# A minibinder against a bacterial DksA C4-type domain-containing protein

Target, the DksA C4-type domain-containing protein: MMIELWFPPKTRPSFVLVDEDGNDEVGAELTDAEVYCDLCNADIPLRPVPVVSGYALCLECLPKIEPKWERQVTPLLKLIWQTQMASE

Starting binder, 83 residues: GSLIMIRRRLSKNVILEIAFEIDDGYSIDVLITFINGDDELGIYMPFEYTEEEFERVMKNEKSFVRYHERKALMYYEVWPKNL

The two are predicted to dock like this:
């Protein structure tokens, strides 16, 4: 079984390609689209969104489905957030 | 619509796939897959672009691919492999 970390599509994407010389940057900006947990209907503000079997799940509900998925995604979510904050 | 697929195995544990689609819009789908024994994790990044944005990416395709290769390997380093 596979878990997916989903970045919802951008509603107004922008990007710049950055090479080693810092001239251009191409990257994805996270969408502002609202995502709701399919189990509890709470807003999921964090990106990326955990998805299991097509269901978007908040971090409170994710371990209710499969506890090991929370352990697998938490370090990645932390790194992604730190990387995005450093780029801003 | 038109579909161009790039699939790169970056290591035995990391696969990068990029699909460039021109259908009812201009989209690029990036999928990173981590494999460690029985555990699989996907990171899915769909980009929906304007025509101008898509053309800028295609003009710099190699840099776009390299950027996501580096990102995939960086993310793999923190994936818990000893659960």

At the outset, the binder's fourth strand paired with the target's N-terminal strand, through backbone hydrogen bonds to target Ile3, Leu5 and Phe7. The binder's second helix lay against target Leu76, Leu79 and Ile80, and binder Asp39 formed a salt bridge with target Lys68. Every structure and binding outcome described here was computed, and none was measured.

Each design introduced substitutions into the baseline, the best binder up to that point.

## The paired strand and the adjoining helix

Changing leucine 41 to tyrosine and proline 80 to isoleucine was predicted to make the binder looser than the baseline. In the fourth strand, Leu41 had rested on target Ile3 and Leu5, while Pro80, in the second helix, had met target Gln72 and Pro75. The new complex could not be modelled reliably, and neither substitution could be singled out.

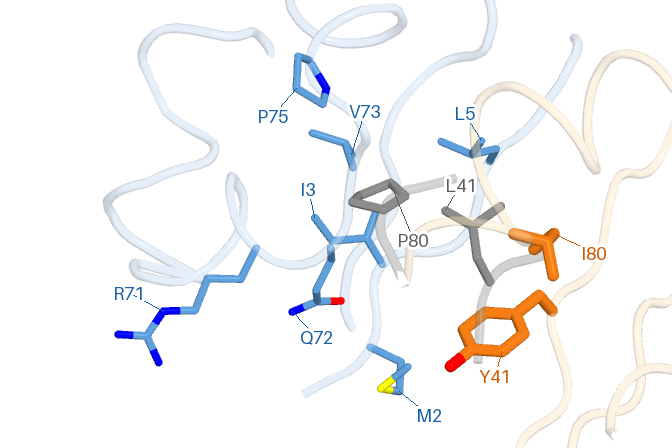
Leucine 41 to tyrosine and proline 80 to isoleucine near target Ile3, Leu5, Gln72 and Pro75, with old side chains gray, new ones orange and target residues blue. Only one of the repeated predictions is pictured each time, with dashes for its possible hydrogen bonds; the text counts only contacts that most of the models share.

Versus the baseline, a design with isoleucine 43 to methionine and tyrosine 44 to threonine bound worse in the prediction. Ile43 had lain against target Leu5 and Phe7, and Tyr44 against target Glu4 and Trp6. No dependable arrangement emerged, though a more flexible side chain and a missing ring could each have loosened the strand pairing.

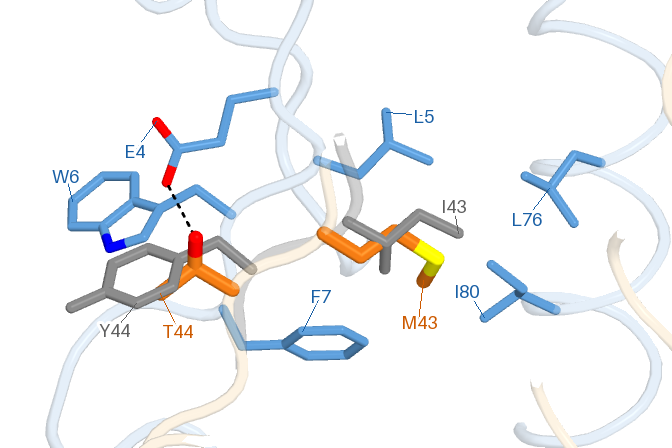
Isoleucine 43 to methionine and tyrosine 44 to threonine beside target Glu4, Leu5, Trp6 and Phe7.

Substituting glycine 42 to phenylalanine and tyrosine 44 to histidine boosted predicted affinity. Gly42 had offered only backbone hydrogen bonds, which Phe42 kept while covering target Met2 and Glu4. His44 preserved the tyrosine's contacts and added a hydrogen bond to target Glu4. Glycine generally favors strands poorly, so its replacement may also have steadied the pairing. Both substitutions entered the baseline.

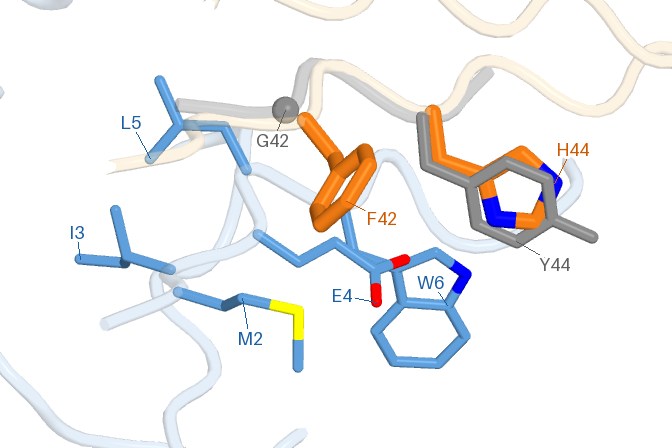
Glycine 42 to phenylalanine and tyrosine 44 to histidine along target Met2, Glu4 and Trp6.

Threonine 50 to glutamine with tyrosine 75 to phenylalanine likely made the binder looser, according to the model. Thr50, in a loop, had no persistent contact, whereas Tyr75 had sat on target Leu76, Leu79 and Ile80. Phenylalanine would ordinarily suit such neighbors, but the binder's placement became uncertain and the cause remained unexplained.

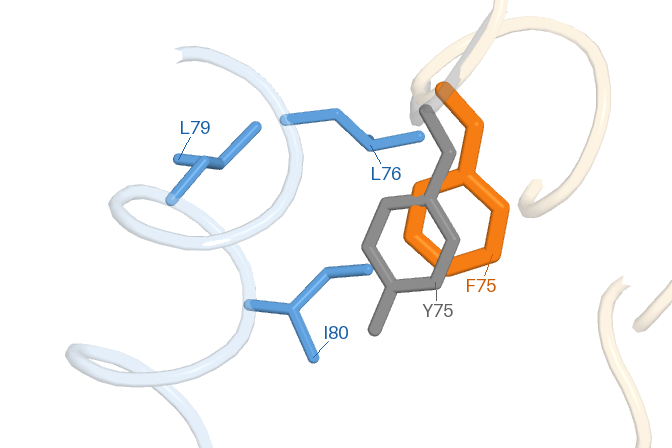
Tyrosine 75 to phenylalanine beside target Leu76, Leu79 and Ile80.

## The ends of the strand and the binder's tail

With aspartate 38 to asparagine alone, the binder was expected to bind about as well as the baseline. This loop residue hydrogen-bonded to target Met1 through its backbone both before and after, which probably explained why its charge mattered little. The substitution was not kept at this stage.

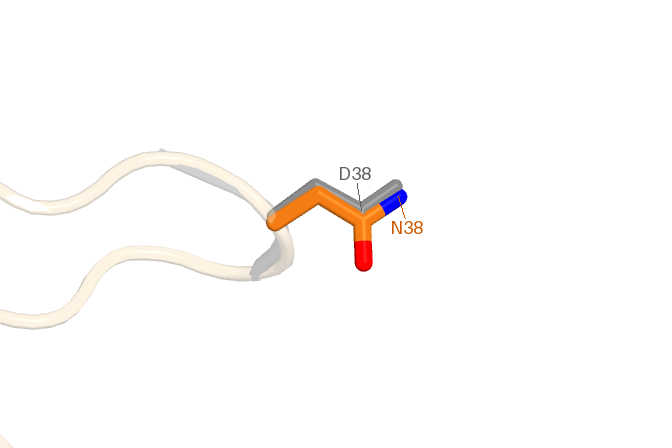
Aspartate 38 to asparagine, with no target residue close enough to be drawn.

Combining aspartate 38 to asparagine with aspartate 39 to arginine severely compromised predicted affinity. Asp39 had paired with target Lys68 and leaned on target Trp69, and the variant found no convincing position on the target. Since Asn38 alone had been neutral, the likely cause was Arg39, which would bring a positive charge up against the lysine.

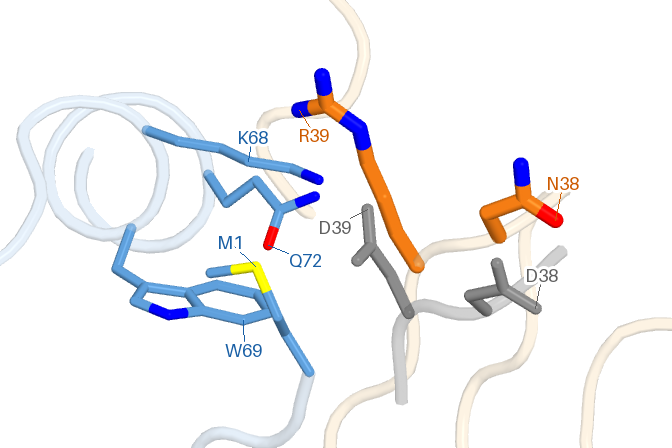
Aspartate 38 to asparagine and aspartate 39 to arginine near target Met1, Lys68 and Trp69.

Threonine 50 to isoleucine with leucine 83 to isoleucine made for a much looser binder in the prediction. The terminal Leu83 had contacted target Arg71 and Gln72, and no trustworthy complex was obtained without it. Both designs altering Thr50 had now lost ground, hinting at a role in shaping the binder's loop, but neither isolated that position.

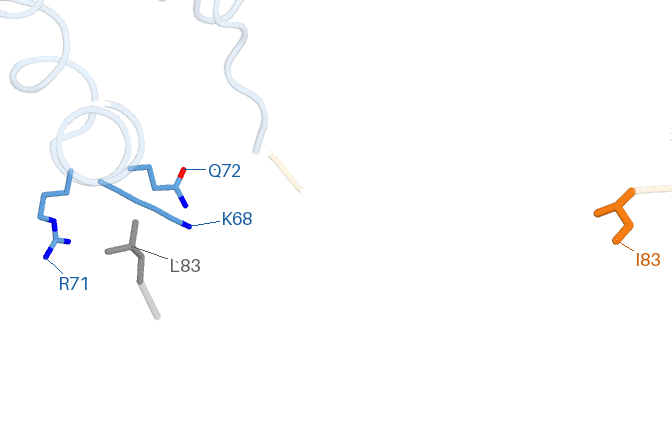
Leucine 83 to isoleucine near target Arg71 and Gln72.

A binder carrying glutamate 48 to methionine was computed to bind about as well as the baseline. At the strand's far end, Glu48 had rested against target Pro9, which the methionine only grazed. Neither that contact nor the negative charge appeared essential, and glutamate stayed.

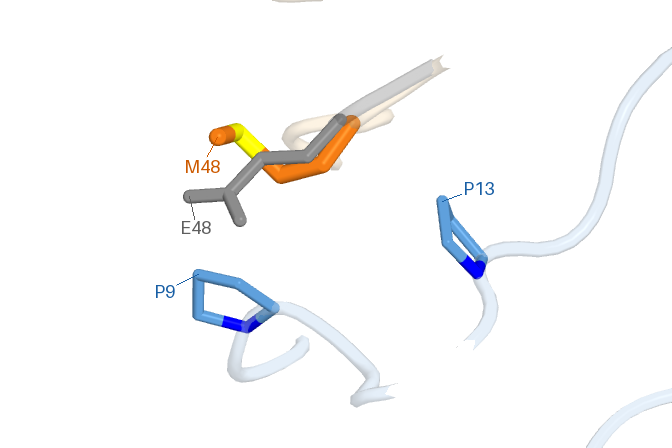
Glutamate 48 to methionine near target Pro9 and Pro13.

## The second helix and the hydrophobic surface

The substitution of proline 80 to valine raised predicted affinity. Pro80 had touched target Gln72 and Pro75, yet valine made no lasting contact. Elsewhere, binder Glu40, Leu41 and Lys71 gained contacts with target Met2, Leu5 and Thr83, respectively, while some others lapsed. The benefit seemed indirect, perhaps because removing proline let the end of the helix settle differently. Val80 was carried forward.

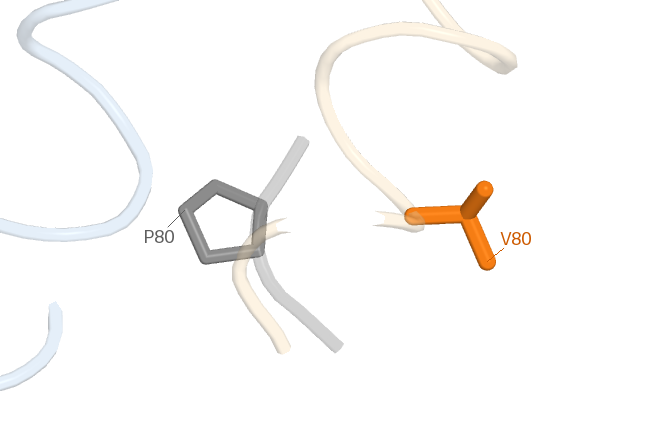
Proline 80 to valine, with no target residue within drawing range.

Isoleucine 43 to phenylalanine with proline 46 to leucine was predicted to loosen binding greatly. Ile43 had bridged target Leu5 and Ile80. The ring kept Leu5 and reached target Phe7 and Leu76, but left Ile80. Leu46 lost the proline's contact with target Phe7, and binder Phe47 and Tyr75 parted from target Phe15 and Leu79. Larger side chains may have disturbed the fit between the two proteins.

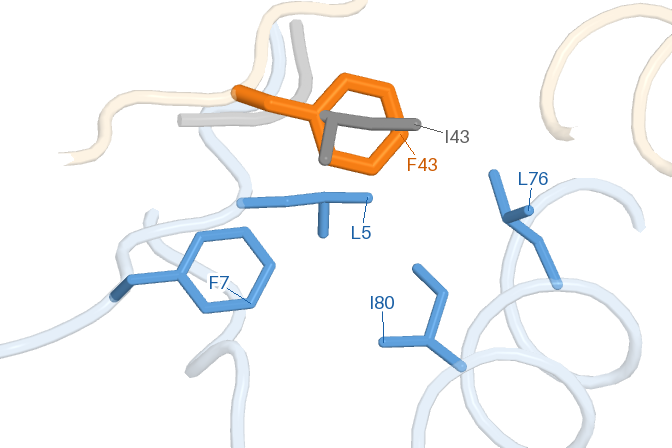
Isoleucine 43 to phenylalanine among target Leu5, Phe7, Leu76 and Ile80.

Versus the baseline, aspartate 38 to asparagine with lysine 71 to leucine bound better in the model. Asn38 kept the backbone bond to target Met1, and Leu71 lay on target Thr83 as the lysine had. Binder Pro46 and Phe47 also engaged target Arg12. The earlier neutrality of Asn38, albeit on another baseline, pointed to the leucine, which can be buried without the cost of hiding a charge. Both were retained.

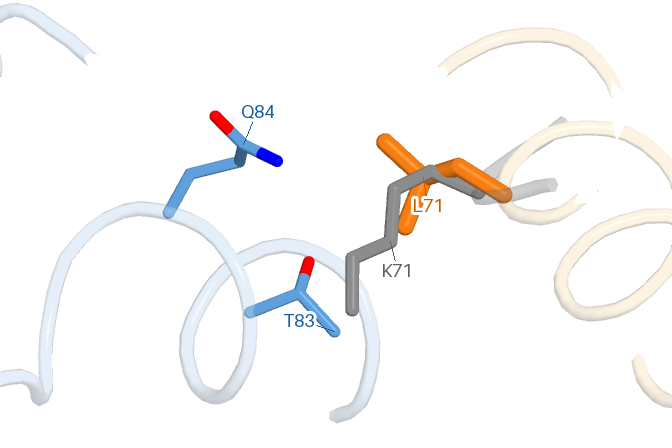
Lysine 71 to leucine beside target Thr83 and Gln84.

Changing tyrosine 49 to phenylalanine and glutamate 61 to lysine improved predicted affinity. Tyr49 had touched target Ser14 and Val16 and hydrogen-bonded to the backbone of target Phe15. Phe49 instead packed against Phe15, and binder Met45 and Phe47 reached target Pro13, although His44 lost its hold on target Glu4. Position 61, in the second helix, stayed clear of the target. Better nonpolar packing was a plausible but unproven explanation, and the pair joined the baseline.

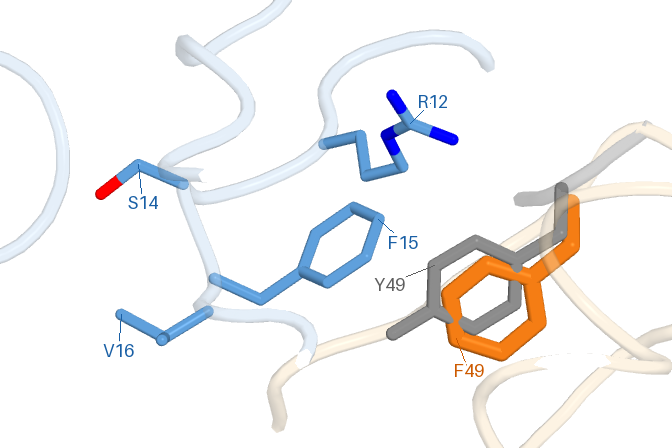
Tyrosine 49 to phenylalanine near target Ser14, Phe15 and Val16.

Glutamate 21 to phenylalanine with valine 80 to tyrosine likely gave a tighter binder, by the computation. Neither position, in the second strand and second helix respectively, held a steady target contact before or after. Binder Tyr67 gained target Phe15, Met74 moved from target Leu79 to Thr83, and Tyr75 switched its hydrogen bond from target Thr83 to Gln84. The helix appeared to have shifted, though the contacts did not reveal why. This design became the baseline.

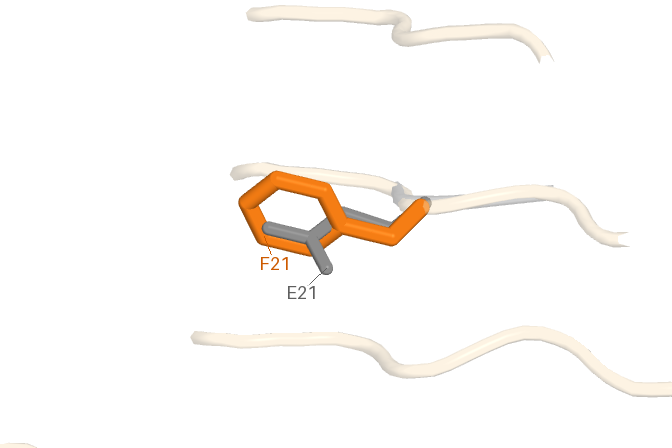
Glutamate 21 to phenylalanine, with no target residue near enough to appear.

## The strand's side chains and the patch around target Phe15

With histidine 44 to lysine and glutamate 48 to arginine, the binder was expected to bind far worse. In this baseline His44 again hydrogen-bonded to target Glu4, but lysine, despite its complementary charge, kept only the backbone pairing with target Leu5. Arg48 preserved a backbone bond to target Arg12 while bringing a like charge into its vicinity. Either change could have contributed.

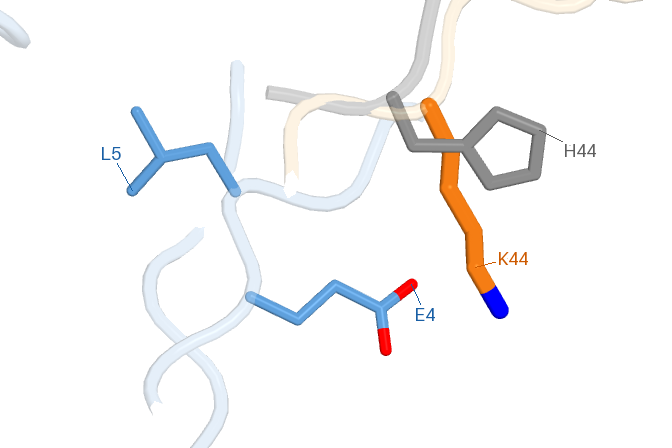
Histidine 44 to lysine beside target Glu4 and Leu5.

The single substitution of glutamate 40 to methionine sharply reduced predicted affinity. Met40 kept the backbone bonds to target Met1 and Ile3 and even added packing on target Met2, while the distant binder Met74 lost target Thr83. These changes did not account for so large a drop, and showed that an added hydrophobic contact need not help.

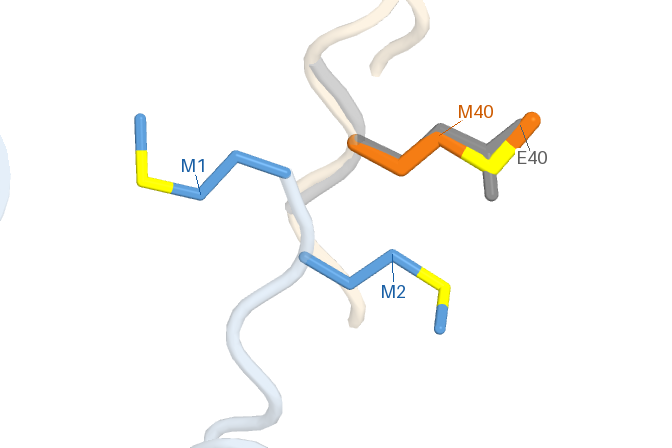
Glutamate 40 to methionine beside target Met1 and Met2.

Valine 57 to isoleucine with phenylalanine 64 to tyrosine was modelled as making the binder much looser. Val57, in the first helix, had packed against target Leu17, and Phe64, in the second, against target Phe15. Both replacements merely brushed Leu17, and Tyr64 left Phe15. This patch may have had little room for an extra carbon or a hydroxyl group.

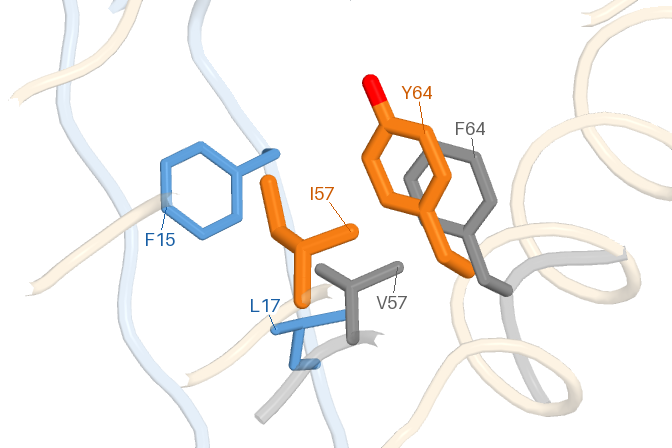
Valine 57 to isoleucine and phenylalanine 64 to tyrosine near target Phe15 and Leu17.

Versus the baseline, phenylalanine 47 to isoleucine with leucine 71 to arginine bound far worse in the prediction. Phe47 had spanned target Arg12, Pro13 and Phe15, but the smaller isoleucine reached only Phe15. Leu71 had rested on target Gln84, whereas arginine scarcely met Phe15, and binder Arg56 lost its salt bridge with target Asp19. Both reduced coverage and the return of a charge at position 71 were plausible causes.

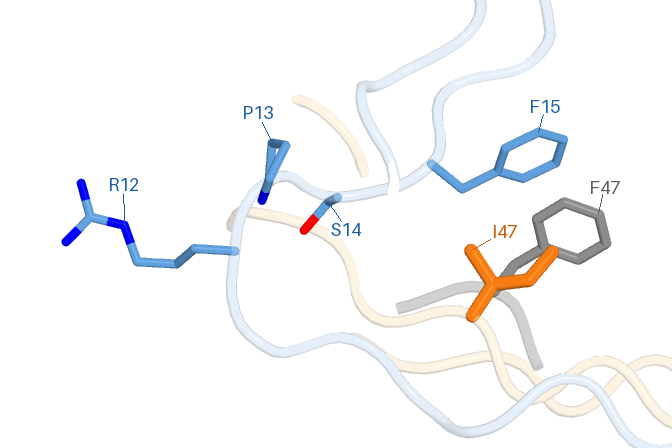
Phenylalanine 47 to isoleucine beside target Arg12, Pro13 and Phe15.

## The interface as a whole

The best design was the one that introduced Phe21 and Tyr80, having inherited Asn38, Phe42, His44, Phe49, Lys61 and Leu71. Its interface was modelled with confidence, and it was predicted to bind far better than the starting binder.

Final binder: GSLIMIRRRLSKNVILEIAFFIDDGYSIDVLITFINGNDELFIHMPFEFTEEEFERVMKNKKSFVRYHERLALMYYEVWYKNL

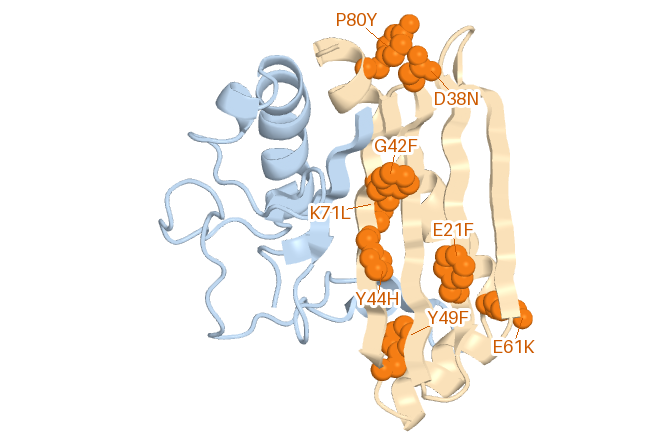
The final complex, with the target pale blue, the binder pale orange and side chains that differ from the start as orange spheres.

The predictions favored a binder strand paired with target Met1 through Leu5, carrying an acid at position 39 for target Lys68, glutamate at 40, aliphatic side chains at 41 and 43, phenylalanine at 42 and histidine at 44 for target Glu4. Farther along, they favored Pro46 against target Phe7, phenylalanines at 47, 49 and 64 around target Phe15, and a compact valine at 57 against target Leu17, with binder Arg56 pairing with target Asp19 and Asp24. On the second helix, they favored leucine at 71, tyrosine at 75 over target Leu76, Leu79 and Ile80, and valine or tyrosine over proline at 80.

The clearest things to avoid were a positive charge at binder position 39 and methionine at 40. Designs with larger side chains at 43, 46, 57 or 64, basic residues at 44, 48 or 71, or a replacement for Thr50 also fared worse in the predictions, although those warnings rested on substitutions made in pairs.